The target is the bacillithiol system redox-active protein YtxJ from Flavobacteriales.

Target sequence: MNWKQLTSVEDLDRAISASENVTVVLFKHSTRCSISRMALKMFEGGWNESLSTVDAHFLDLLEHKDISAAIAEKLAIEHQSPQMLVLRGGKVVHHASHSSIDADSIKNFI

Starting binder sequence: DKEVLAEAMKSPKFRRIKKKLFGLHAKIQKEHGGDEEALEPVDKEFRAELRKVLAELDKQPDKYPYLRAFLKEFLAEQ

Computed backbone of the complex, before any changes:
């Protein structure tokens, strides 16, 4: 799979806009946390051919607290770490955090 | 290696550890409002539990070879 990194609020706005045409996932990761690193590796390992049309975005939570706050504000989803958010039509249609994160589940929202 | 990772994730031992420690991490994070420093002790316990699993796998290295390889690499990363 190929990650697009969110490094500005403009990147976030583009990802939200893209969700009008394709399924988008945002993955929030704390780079100093082994549990978050494990969740990221499990997400990557669960990525399969059924998700080939899904547009995946990565957020480094330690570098970009402003983008994390913008996600919670713009999408009305309480912050968790690690967390994935699935977007369609400019809004969150599914989200999961911690042990509930499962890449394969995204296929149900394509 | 994508195949190694996918096979490791199917291990029952890994699923049990994931459920226990991710659950504890989530509870503490909720109680502390996402303060990453308050979660450092839980993170250390998570790594310690993984080392215990790796030690058990080393006793039967052919039973879960992909999980063993994955955990060796994961714990070596910093």
């Amino acid at each position: 799979m190929n990650w697009k990194q969110l490094t500005s609020v403009e990147d976030l706005d583009r990802a939200i806009s893209a969700s009008e045409n394709v399924t988008v996932v945002l993955f929030k990761h704390s780079t100093r946390c082994s549990i978050s690193r494990m969740a990221l590796k499990m997400f990557e390992g669960g990525w399969n051919e059924s998700l080939s049309t899904v547009d995946a975005h990565f957020l480094d939570l330690l570098e970009h607290k402003d983008i994390s706050a913008a996600i919670a504000e713009k999408l009305a989803i309480e912050h968790q770490s690690p967390q994935m958010l699935v977007l369609r039509g400019g809004k969150v249609v599914h989200h999961a955090s911690h042990s509930s994160i499962d890449a394969d589940s995204i296929k149900n929202f394509i | 290696d994508k195949e190694v990772l996918a096979e490791a994730m199917k291990s029952p031992k890994f699923r049990r550890i994931k459920k226990k420690l991710f659950g504890l991490h989530a509870k503490i994070q909720k109680e502390h409002g996402g303060d990453e420093e308050a979660l450092e002790p839980v993170d250390k316990e998570f790594r310690a539990e993984l080392r215990k699993v790796l030690a058990e796998l080393d006793k039967q290295p052919d039973k879960y070879p992909y999980l063993r390889a994955f955990l060796k690499e994961f714990l070596a990363e910093q």

Every structure here, and the effect of every mutation, is inferred from computer prediction rather than measured.

Could you tell me whether D43→W improves this binder's predicted affinity? No, it drops sharply. From the binder's third helix, D43 lies against target C33 and S34, hydrogen bonding to S34 and to the backbone of S34 and I35. A small carboxylate suits this spot at the start of a target helix. Tryptophan probably cannot fit or replace those bonds, although the variant's placement is too uncertain to show its contacts.

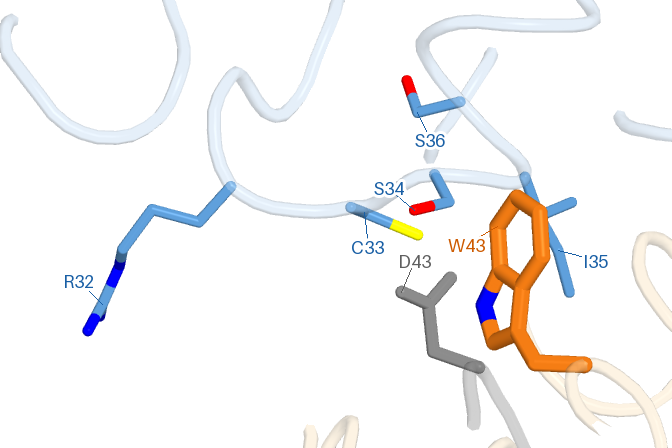
D43→W laid onto the earlier design's pose near target R32 to S36, with the old side chain gray, the new one orange and target residues blue. Throughout, dashed lines are the polar contacts of just the one model drawn; the description keeps to bonds found in a majority of the models.

After E36→Q, how well does the binder bind? Probably about as well as before. E36, also in the third helix, hydrogen bonds to target S30, whereas the neutral glutamine only grazes it. Neither that bond nor the charge seems essential.

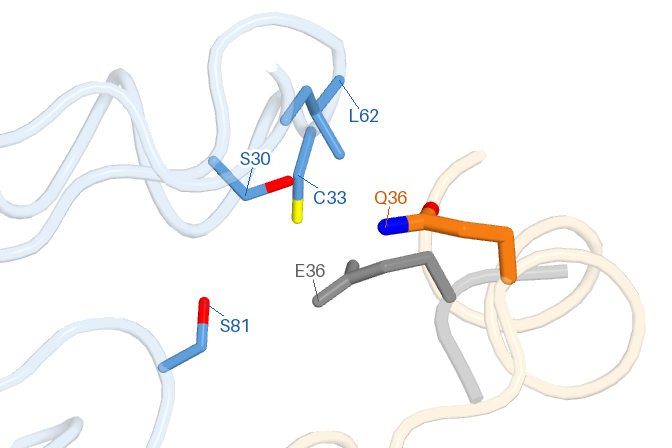
E36→Q beside target S30, C33, L62 and S81.

Which way does F14→M shift predicted affinity? Neither way; it is likely unchanged. F14, in the second helix, rests on target M38 and M42. Methionine only brushes M38, but binder M9 now reaches that residue, perhaps making up for the lost ring.

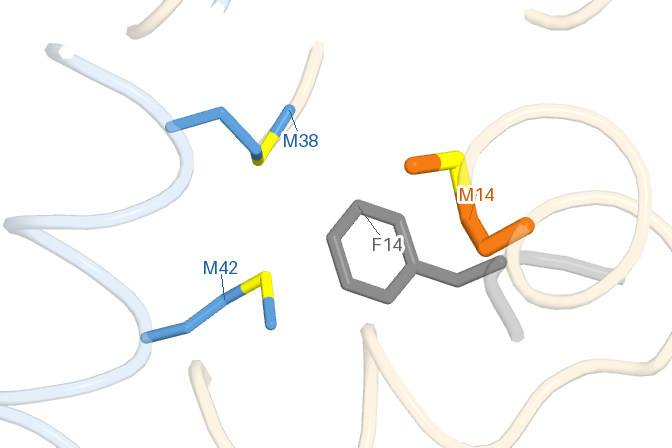
F14→M beside target M38 and M42.

Does F70→T improve predicted affinity? No, it holds steady. F70, in the fourth helix, covers target M38 and K41, while the short threonine makes no lasting contact. Binder F14 also lets go of M38 and M42. However, binder L5 and M9 move onto M38, so these hydrophobic neighbors may be filling in.

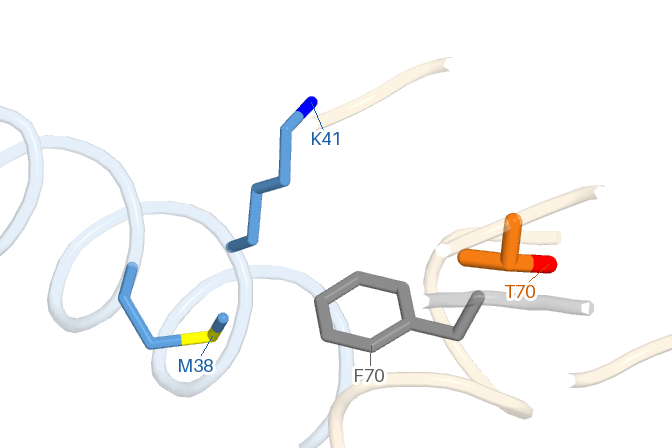
F70→T beside target M38 and K41.

How well does the binder bind after M9→A? Probably much better than before. M9, in the first helix, leans on target M42, which alanine does not reach. Binder L5 shifts from target K41 onto M42, and binder K18 leaves target S99. Removing a long side chain may let the helix settle more comfortably, though the contacts alone do not explain so large a gain. This variant becomes the incumbent, the best design so far and the base for further mutations.

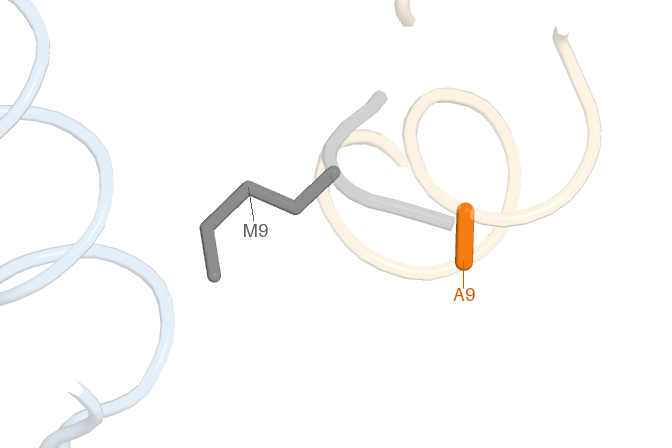
M9→A, with the old binder laid onto the new pose and no target residue close enough to draw.

In which direction does G34→D move predicted affinity? Upward. The binder's G34, in the loop between its second and third helices, has no regular contact with the target. Aspartate lies against target L61 and H79 and hydrogen bonds to H79, while binder Q29 adds contact with target Q80. A short hydrogen bond acceptor appears to extend the interface onto these target loops. The incumbent now carries M9→A + G34→D.

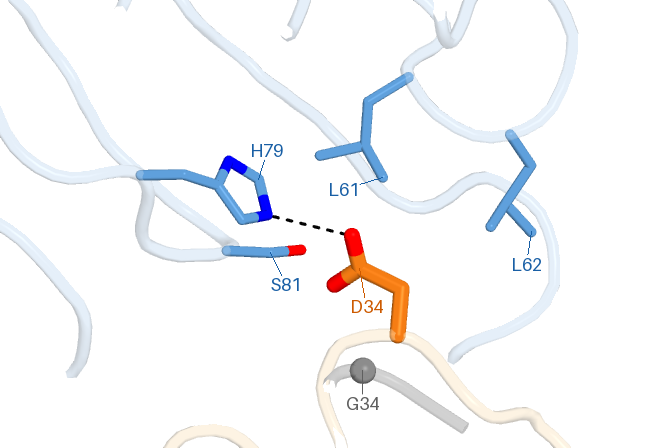
G34→D beside target L61, L62, H79 and S81.

Can you say whether L21→K raises predicted affinity? No, it stays level. Leucine and lysine alike only skim target I35 from the second helix. The position seems peripheral enough to accept a charge.

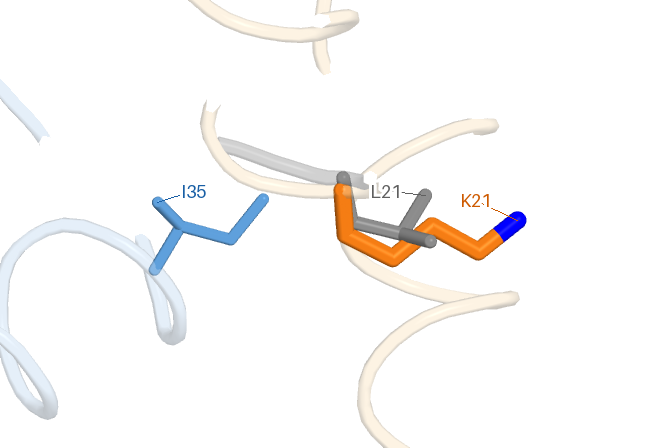
L21→K beside target I35.

With K18→P, how well does the binder bind? Probably far less well. In the incumbent, K18 only grazes target M42, and proline only grazes S99. The larger changes lie further along the second helix: binder F22 loses target M38 and A39, and binder A26 loses target H98. Proline lacks the backbone hydrogen that a helix needs, so it likely distorts this one. A new contact between binder L50 and target M38 does not compensate.

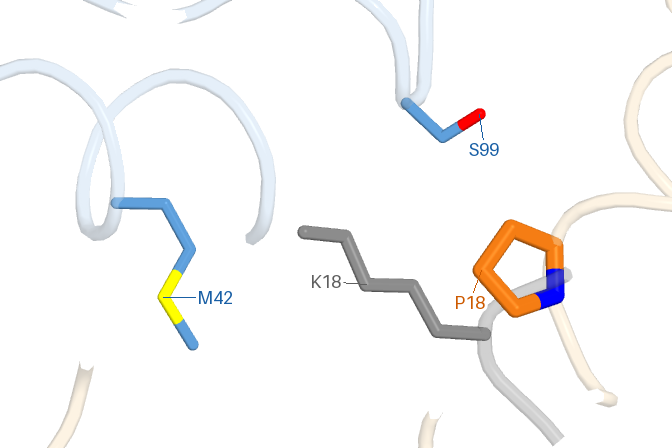
K18→P beside target M42 and S99.

Where does D43→Y send predicted affinity? Steeply downward. Tyrosine rests against target C33 and I35 but makes none of aspartate's hydrogen bonds to S34 and I35. Binder R47 also loses its bond to target S34, and binder D1 slips off target G45. Together with the tryptophan variant, this suggests that aromatic bulk cannot substitute for a compact polar anchor.

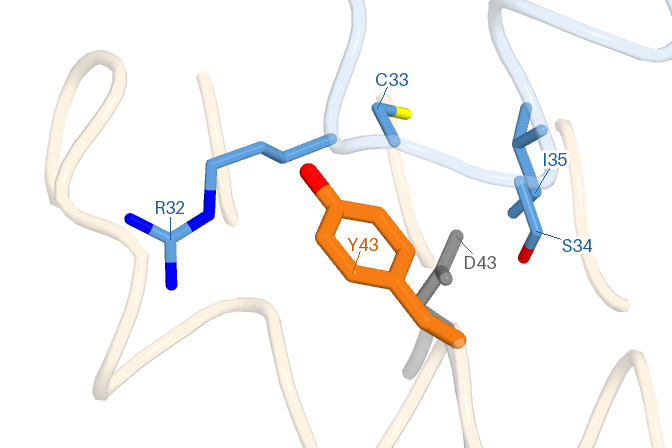
D43→Y beside target R32, C33, S34 and I35.

Is predicted affinity improved by F70→R? No, it drops. F70 now spans target M38, K41 and M42, whereas arginine only brushes K41. A positive charge is a poor match for two methionines and a lysine. Threonine was tolerated earlier, so the cost may come from that charge, or from the incumbent no longer having M9 to fill in.

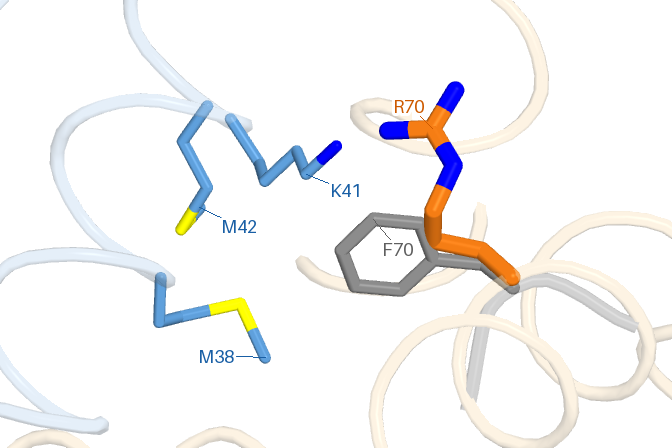
F70→R beside target M38, K41 and M42.

After Q29→Y, how well does the binder bind? Probably less well than before. Q29, late in the second helix, sits against target Q80 and S81 and hydrogen bonds to the S81 backbone. Tyrosine reaches further, adding target H79 and H98, but trades the backbone bond for one to H79. Binder D34 loses its own bond to H79, and binder D1 leaves target G45. The wider contact apparently does not repay the displaced hydrogen bonds.

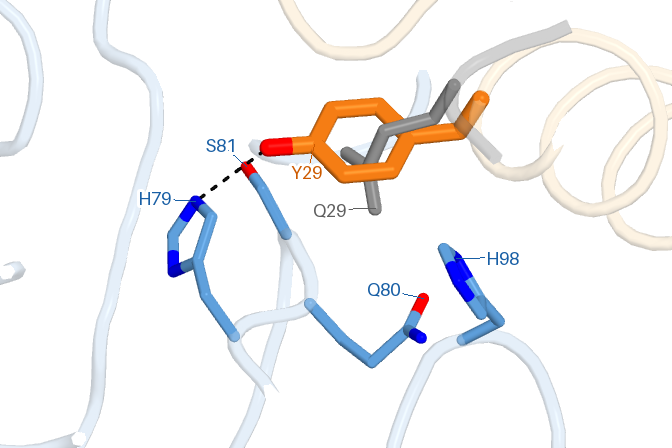
Q29→Y beside target H79, Q80, S81 and H98.

Which way does F46→I shift predicted affinity? Downward, by a wide margin. From the third helix, F46 covers target S34, I35 and M38, and isoleucine keeps only I35. Nearby, binder D43 loses target C33 and its bond to the I35 backbone. Binder L50 picks up M38, while binder D1 leaves target G45. Being hydrophobic seems insufficient here: the broad ring probably both fills the space and keeps D43 in position.

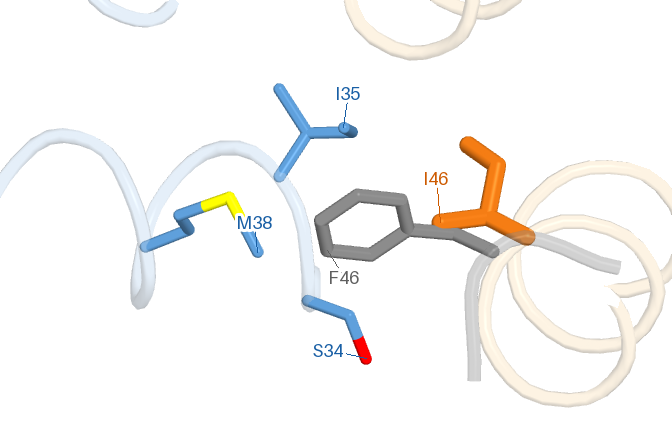
F46→I beside target S34, I35 and M38.

Does E77→A strengthen predicted binding? No, it is steady. E77, in the binder's tail, forms salt bridges with target R37 and K41, while alanine hardly reaches R37. Exposed charge pairs compete with water and often contribute little, which may be the case here.

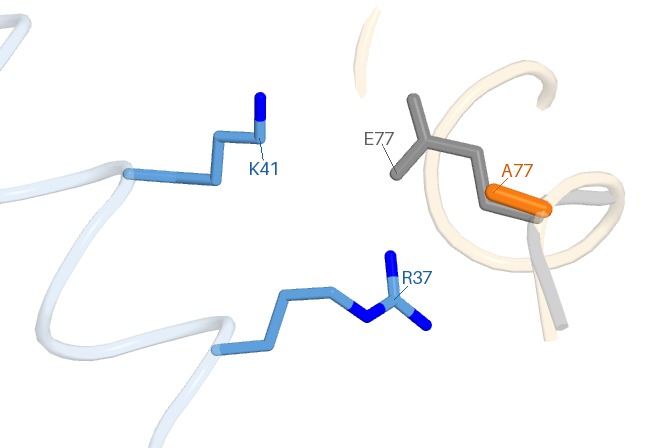
E77→A beside target R37 and K41.

How well does the binder bind with F46→H? Probably less well. Histidine keeps phenylalanine's contacts with target S34, I35 and M38 and adds a hydrogen bond to S34. However, binder D43 loses bonds to target S34 and the I35 backbone. As with isoleucine, binder L50 gains M38 and binder D1 leaves G45. Keeping a flat ring may explain the milder loss, but a polar ring seems less suited to this greasy patch.

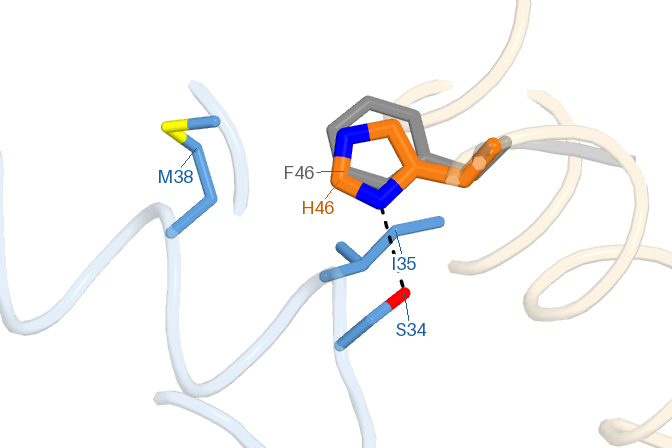
F46→H beside target S34, I35 and M38.

In which direction does F74→W move predicted affinity? Neither; it is likely unchanged. F74, in the fourth helix, lies on target S34, R37 and M38, and its backbone hydrogen bonds to R37. Tryptophan keeps S34 and M38 but gives up R37. Binder E77 loses its salt bridge to R37, and binder D43 loses one bond to S34. In exchange, binder Q78 bonds to R37, and binder D1 swaps its packing on target G45 for a backbone hydrogen bond. These trades appear to cancel.

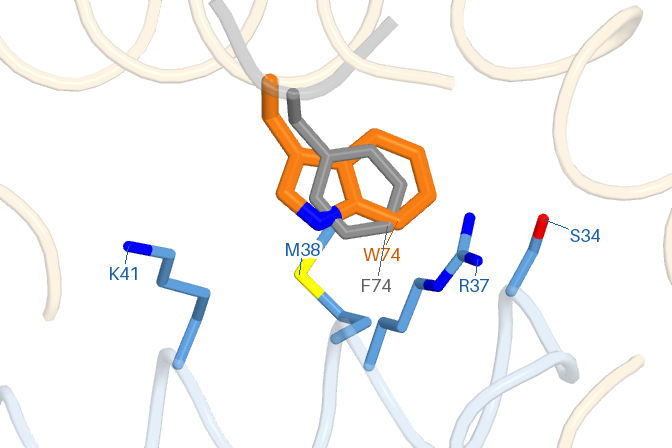
F74→W beside target S34, R37, M38 and K41.

Could you tell me whether A26→L improves predicted affinity? No, it holds steady. Both side chains meet target H98 from the second helix. Binder H25 gains packing and a hydrogen bond with H98, while binder D1 leaves target G45. There seems to be room for leucine, but no clear reward.

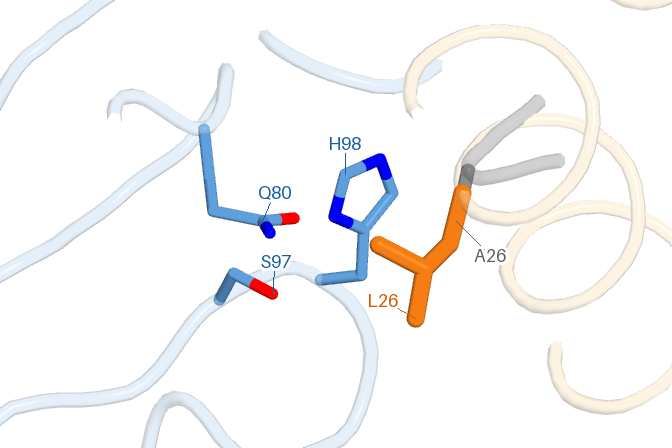
A26→L beside target Q80, S97 and H98.

After F22→V, how well does the binder bind? Probably less well than before. F22, in the second helix, bridges target I35, M38 and A39 on one side and H98 and S99 on the other. Valine keeps I35, H98 and S99 but falls short of M38 and A39, probably leaving this hydrophobic hollow underfilled.

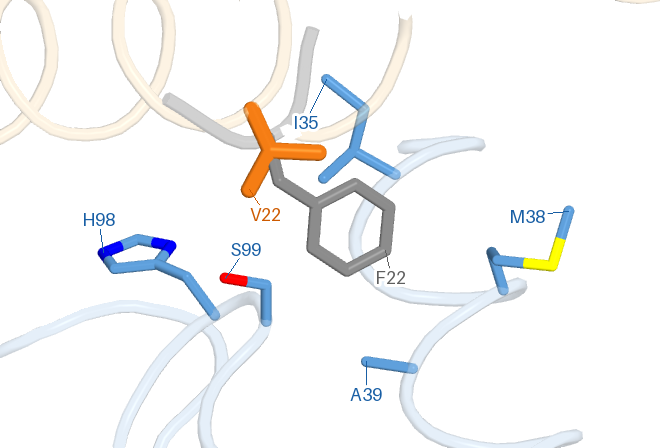
F22→V beside target I35, M38, A39, H98 and S99.

The best design overall carries M9→A + G34→D. It is predicted to bind much better than the starting binder, and its interface is modelled with confidence.

Final binder sequence: DKEVLAEAAKSPKFRRIKKKLFGLHAKIQKEHGDDEEALEPVDKEFRAELRKVLAELDKQPDKYPYLRAFLKEFLAEQ

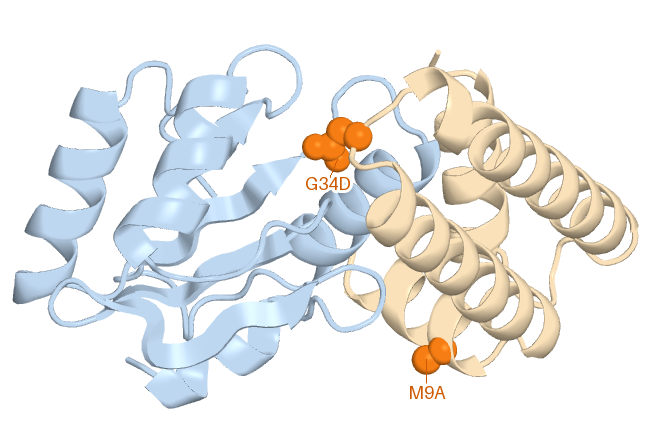
The final complex, with the target pale blue, the binder pale orange and the side chains that differ from the start as orange spheres.

For this target, the predictions favor large, nonpolar rings against the helix bearing I35, M38 and M42. Phenylalanine is preferred at binder positions 22 and 46. It also beats arginine at 70, although threonine was tolerated there while M9 was present. At 74, either phenylalanine or tryptophan serves.

Around that core, the predictions favor precisely placed polar groups: binder D43 at the backbone of target S34 and I35, binder Q29 at the backbone of target S81, and binder D34 at target H79. Alanine is favored over methionine at binder position 9, with L5 covering target M42. Binder positions 14, 21, 26, 36 and 77 each accept the one alternative tried.

The changes predicted to weaken binding, and so best avoided, are bulky aromatics at binder positions 29 and 43, smaller or polar replacements for the rings at 22 and 46, arginine at 70, and proline within the second helix.